Side-chain swaps in a nanobody designed against ribosomal protein uL18

The target was large ribosomal subunit protein uL18: MKTSERQRLRERRKQRVKNHVQRNKEKLRLTVFKTAKHIYAQIINDLEGKTLVAESTLSPGFKQQLQNGGNVKAAQLVGHLLAEKAVQQGIKEVYYDRNGFVYTGRMKALADAVREKGIKF

The starting nanobody, numbered sequentially along its chain, was: EVQLVESGGGLVQPGRSLTLSCAASGFPVNFMFMGWYRQAPGKQRELVAAIDIGGTTYADSVKGRFTISRDNAKNSIYLQMNSLRPEDTALYYCAIYMGGGVDIDNPSSADYWGQGTQVTVSS

This is the structural model for those sequences.
């Protein structure tokens, strides 16, 4: 796949996510970003422009349990830790903003972990 | 290793401007919830400005005068401080939230801090 084709596919995925976010502005947004070594997640109230919960493979709570932040187990733990705090705040429903990442591997594992704690999306 | 290094503080006259920088290492700044806080002598540390994916937040005392921003290429966040007043005199800190509930009005909920840079506004 040519570089320009790869860029075009990524932009198409970003636009689809962007349109979904616009339609669900009144809902809480679970946004996730990853690098080769780490994964980062936040639940954001877009109406107020405020982050309610944050979790990552760099947090002290994560580091007490796992050292490797770049795998599926790490994504699962981030999802569980994020969701535990979210449930404590009464968060029951979000929409998932993948920032253009494909829904596989670590992205899927984080989402599944959040759903296991009872958060709908 | 997560590190935050502030710079750009100094002594300036009232009405002048300064730009503070916070250079980050160990994580990319572009998706992080980060903020600038300040502590004046004899006072508690207070929020100045915060930035995340959802937008920016400012303390009422600095709205319209200060602007928080980030530069992904330099992996840094900035605080542009215009129309400086003597009451802006403080030690300014960069902070980041990595896990748990986020309470920007409670500085102890931040996970990592820089060492701070002094801003003094005096005639």

All structures and outcomes described here were predicted by computation, and none was tested experimentally.

Due to a swap of Y to I at position 97, in the binder's CDR3, the predicted interaction was undermined. Y97 had only grazed target A54, yet the variant could not be placed reliably on the target. So slight a contact did not explain the loss, and Y97 was kept.

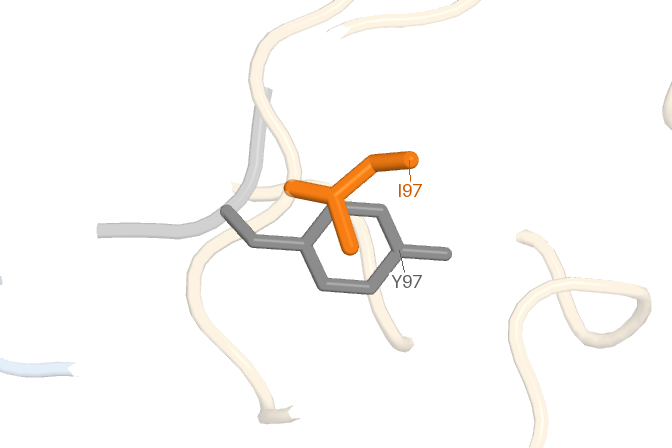
The swap of Y to I at position 97, with the old side chain gray and the new one orange; target residues, blue in close-ups, are too distant to appear here. These views use one predicted model apiece and draw its polar contacts as dashes; the text goes by what most predictions agree on, which may be fewer bonds.

With F to Y at position 31, in CDR1, the binder's predicted affinity stayed about where it was. Both residues lay against target F33 and made a backbone hydrogen bond to target Q42. The tyrosine also reached target N99, to no evident benefit, and the swap was not adopted.

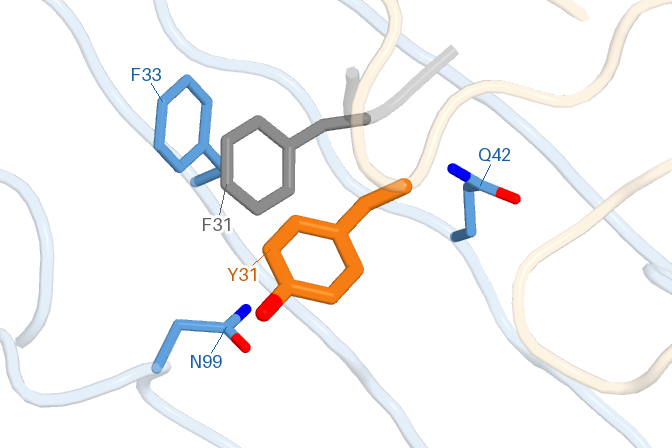
The swap of F to Y at position 31, with target F33, Q42 and N99.

The variant with G to Y at position 101, in CDR3, had a tighter modelled grip than the starting design. Glycine had only skimmed target L52, K85 and Q89, whereas tyrosine packed against the target's helical K85, Q88 and Q89 and hydrogen-bonded to Q88. Its ring and hydroxyl plausibly suited these long side chains, with their carbon stems and polar tips. This became the best design so far.

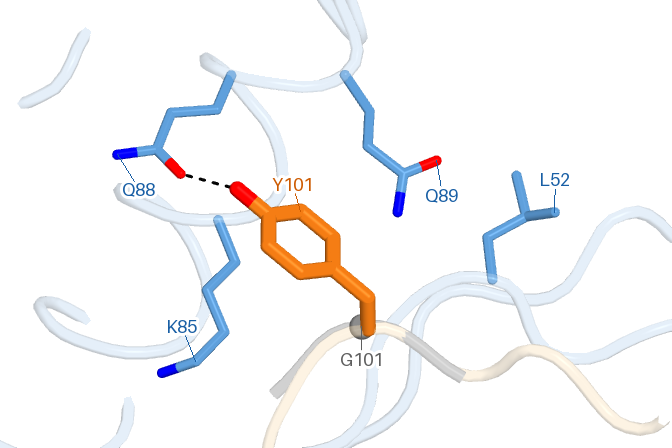
The swap of G to Y at position 101, with target L52, K85, Q88 and Q89.

Due to D to I at position 52, in CDR2, the computed interaction was reinforced. Aspartate's hydrogen bonds to target T51 gave way to packing against target I44, G49 and K50. Elsewhere, binder G100 gained a backbone hydrogen bond to target E55, and binder I53 lost touch with target I44. An uncharged residue may have been easier to bury on this partly nonpolar patch. I52 was carried forward alongside Y101.

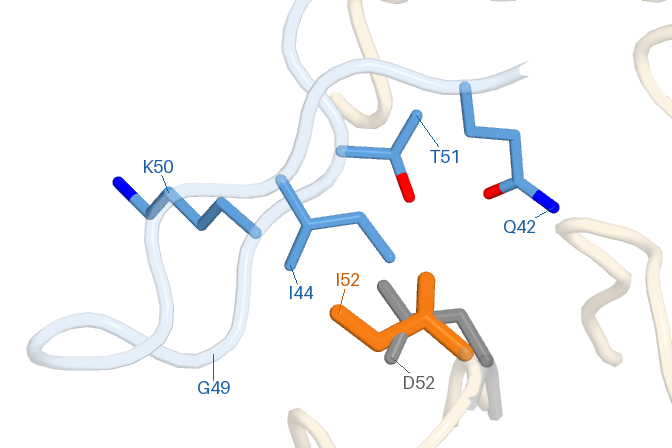
The swap of D to I at position 52, with target Q42, I44, G49, K50 and T51.

With V to F at position 102, in CDR3, predicted affinity fell sharply. Valine had nestled against T51, L52 and V53 on a target strand, its backbone hydrogen-bonded to that of L52. The variant had no dependable placement, suggesting that the ring was too bulky for such close pairing. V102 stayed.

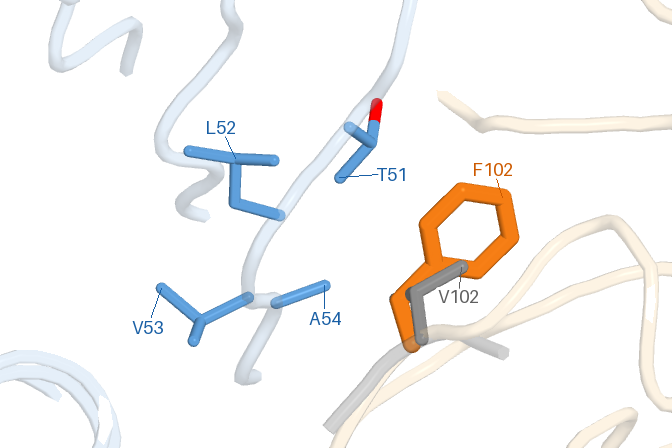
The swap of V to F at position 102, with target T51, L52, V53 and A54.

The variant with Y to D at position 101 was predicted to grip far more loosely than the best design so far and was dropped. No trustworthy bound arrangement emerged. The short, charged aspartate probably could not reproduce the ring's packing on target K85, Q88 and Q89, and the lysine's opposite charge evidently did not compensate.

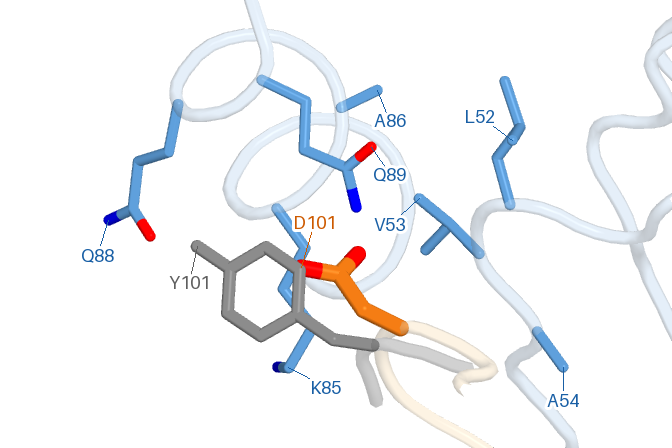
The swap of Y to D at position 101, laid onto the earlier design's pose, with nearby target residues including K85, Q88 and Q89.

Due to four joint swaps, F to N at position 33, I to N at position 52, G to E at position 54 and M to A at position 98, the predicted interaction was strengthened. Binder N33 kept phenylalanine's packing on target T51 and added hydrogen bonds to target Q42 and T51. Binder N52 traded isoleucine's packing for hydrogen bonds to target T51 and the backbone of target G49. Where glycine had made no lasting contact, binder E54 formed a salt bridge with target R29 and rested on target I44 and G49, although near the like charge of target D46. Binder A98 preserved methionine's backbone hydrogen bonds to target S56 and its packing on target L58 and S59.

Binder F27 and I53 also came against target L58 and I44, respectively, while binder G100 lost its bond to target E55. The new polar contacts may have driven the gain, but no single swap could be credited. All four entered the best design so far.

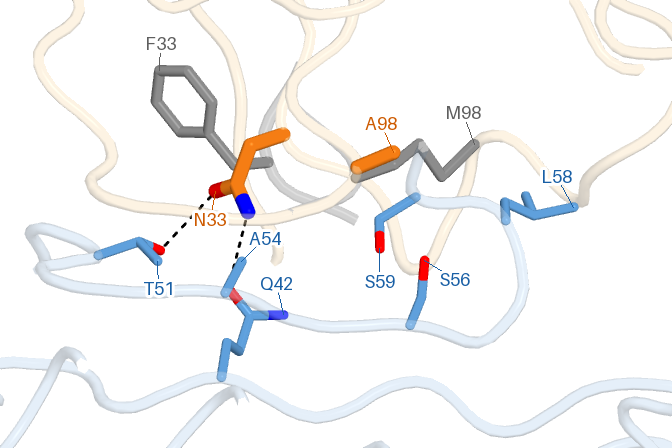
The swaps of M to A at position 98 and F to N at position 33, with target Q42, T51, A54, S56, L58 and S59.

With M to V at position 32, in CDR1, the expected affinity fell. Both side chains touched target Y40, so the contacts offered no clear explanation. Flexible methionine may have fitted the ring better than short, branched valine, and it was retained.

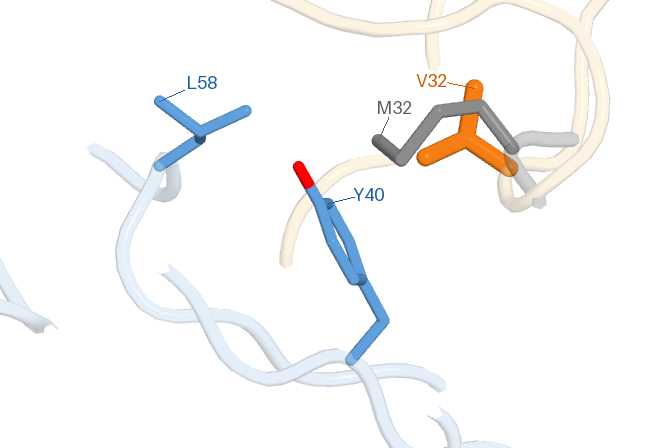
The swap of M to V at position 32, with target Y40 and L58.

The variant combining M to F at position 32, N to I at position 33, N to L at position 52 and Y to G at position 101 had a much looser predicted grip. It could not be positioned with confidence and was set aside. The swaps removed both amides that had bonded to target T51, took away the ring on the target helix and altered the residue facing target Y40. Any of these could have contributed.

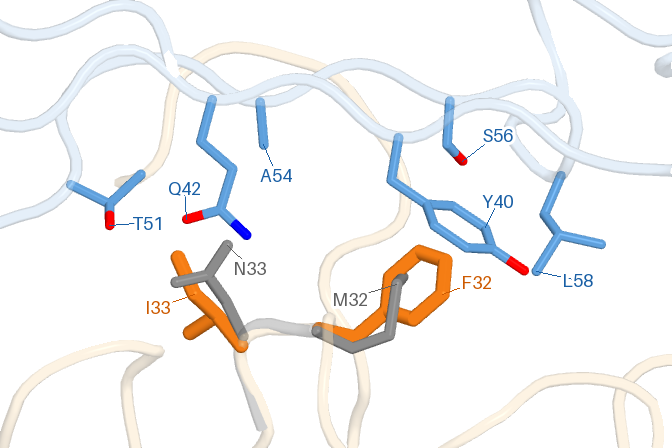
The swaps of N to I at position 33 and M to F at position 32, with target residues including Y40, Q42 and T51.

Due to N to A at position 33, N to L at position 52, T to K at position 56 and A to S at position 98, the modelled interaction was severely undermined. Binder A33 scarcely reached target Q42, and binder L52 leaned on target K50. Binder position 56 still made no stable contact, and binder S98 kept alanine's contacts. Losing the asparagines' hydrogen bonds to target Q42, G49 and T51 seemed the likeliest cause, though it was not isolated. Binder E54 gained packing on target R29 and binder Y112 a hydrogen bond to target K63, but these did not rescue the variant.

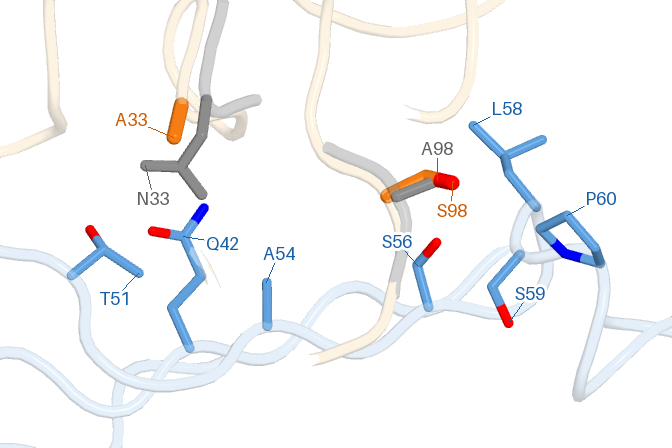
The swaps of A to S at position 98 and N to A at position 33, with target residues including Q42, T51, S56, L58 and S59.

With V to G at position 102, computed affinity dropped steeply, and valine was kept. The backbone hydrogen bond to target L52 survived, and binder Y112 gained a bond to target K63, but the packing on target T51, L52 and V53 vanished. Together with the phenylalanine result, this suggested a site that needed filling by a compact side chain.

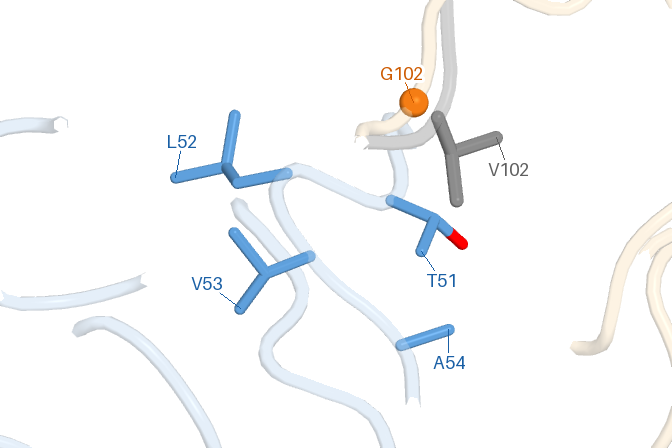
The swap of V to G at position 102, with target T51, L52, V53 and A54.

The variant with Y to V at position 112, in CDR3, held the target far more loosely in the prediction and was rejected. Tyrosine had hydrogen-bonded to the backbone of target L58 and lain against target P60, whereas the variant found no reliable binding position. Valine presumably lacked the reach and the hydroxyl to serve both roles.

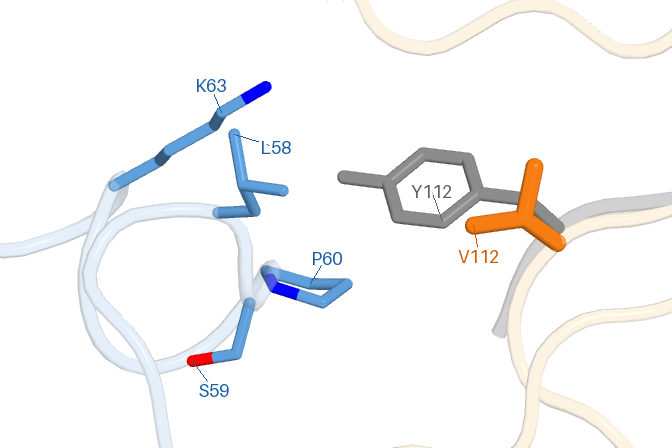
The swap of Y to V at position 112, laid onto the earlier design's pose, with target L58, S59, P60 and K63.

Due to Y to G at position 101, made alone, the predicted interaction was weakened. Packing on target K85 and Q89 and the hydrogen bond to target Q88 gave way to glancing contacts. This reversal supported the earlier inference that the tyrosine side chain helped, and Y101 remained.

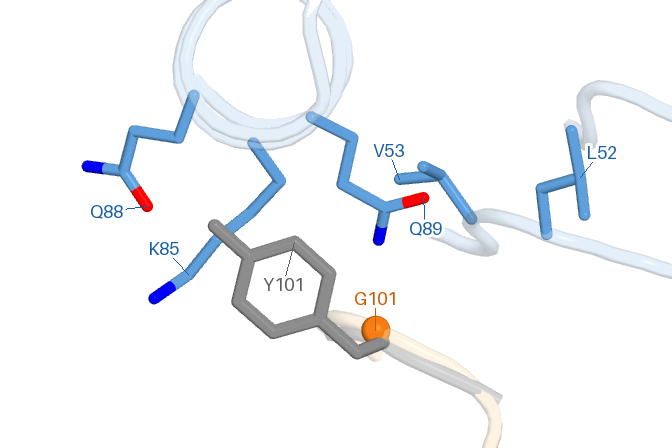
The swap of Y to G at position 101, with target L52, V53, K85, Q88 and Q89.

With F to I at position 27, I to S at position 53, Y to D at position 101 and V to N at position 102, modelled affinity fell greatly. No convincing complex formed, and none of the swaps was kept. Binder F27 had covered target L58, and binder I53 target T31 and I44, while binder Y101 and V102 had engaged the target's helix and strand. Aspartate at position 101 had already been very damaging alone, so the share of the other swaps was unclear.

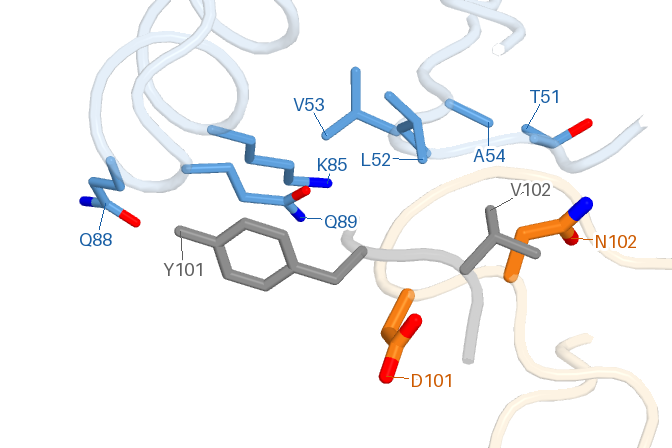
The swaps of V to N at position 102 and Y to D at position 101, with target T51 to A54, K85, Q88 and Q89.

The variant with D to V at position 111, in CDR3, had a far looser computed grip. Aspartate had sat against target P60, whereas valine made no persistent contact, although binder P28 newly met target F33. One lost contact hardly explained so large an effect, and a change in loop shape was possible. D111 was retained.

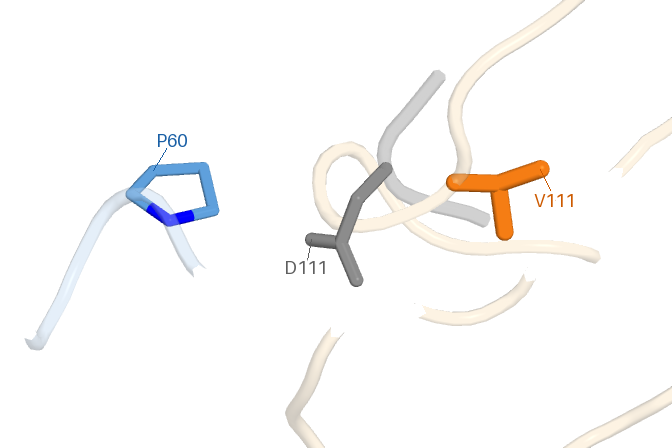
The swap of D to V at position 111, with target P60.

Due to A to H at position 98, the predicted interaction was badly undermined, and alanine stayed. Histidine still packed on target L58 and S59 and hydrogen-bonded to target S56, but its backbone paired with target E55 instead of S56, and binder D111 left target P60. Because the long methionine had allowed the original pairing, the rigid ring seemed a likelier cause than size alone.

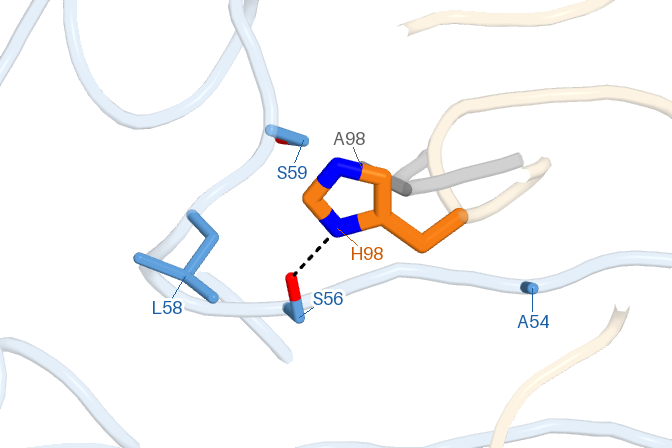
The swap of A to H at position 98, with target A54, S56, L58 and S59.

The best design overall carried F to N at position 33, D to N at position 52, G to E at position 54, M to A at position 98 and G to Y at position 101. It was predicted to bind far better than the starting nanobody, with moderate confidence in its modelled interface.

Its sequence was: EVQLVESGGGLVQPGRSLTLSCAASGFPVNFMNMGWYRQAPGKQRELVAAINIEGTTYADSVKGRFTISRDNAKNSIYLQMNSLRPEDTALYYCAIYAGGYVDIDNPSSADYWGQGTQVTVSS

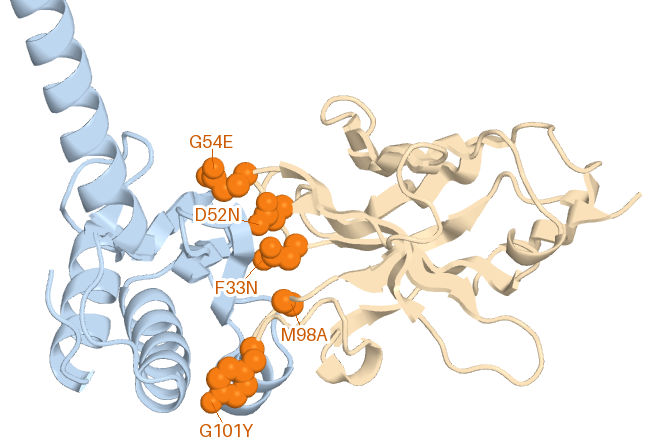
The whole final complex, with the target pale blue, the binder pale orange and the side chains that differ from the start as orange spheres.

The predictions favored a binder whose CDR3 backbone, at positions 98, 100 and 102, paired with target S56, A54 and L52. Around that pairing they favored alanine at binder position 98, a compact nonpolar valine at 102, a tyrosine at 101 reaching the target helix, and binder D111 and Y112 beside target P60. In the other loops they preferred binder M32 against target Y40 and, as a group, neutral hydrogen-bonding asparagines at binder positions 33 and 52 around target T51, with a glutamate at 54 facing target R29. Either phenylalanine or tyrosine served at binder position 31.

The predictions argued against glycine or phenylalanine at binder position 102, glycine or aspartate at 101, histidine at 98, isoleucine at 97, and valine at 32, 111 or 112. They also disfavored combinations that replaced both asparagines with nonpolar side chains.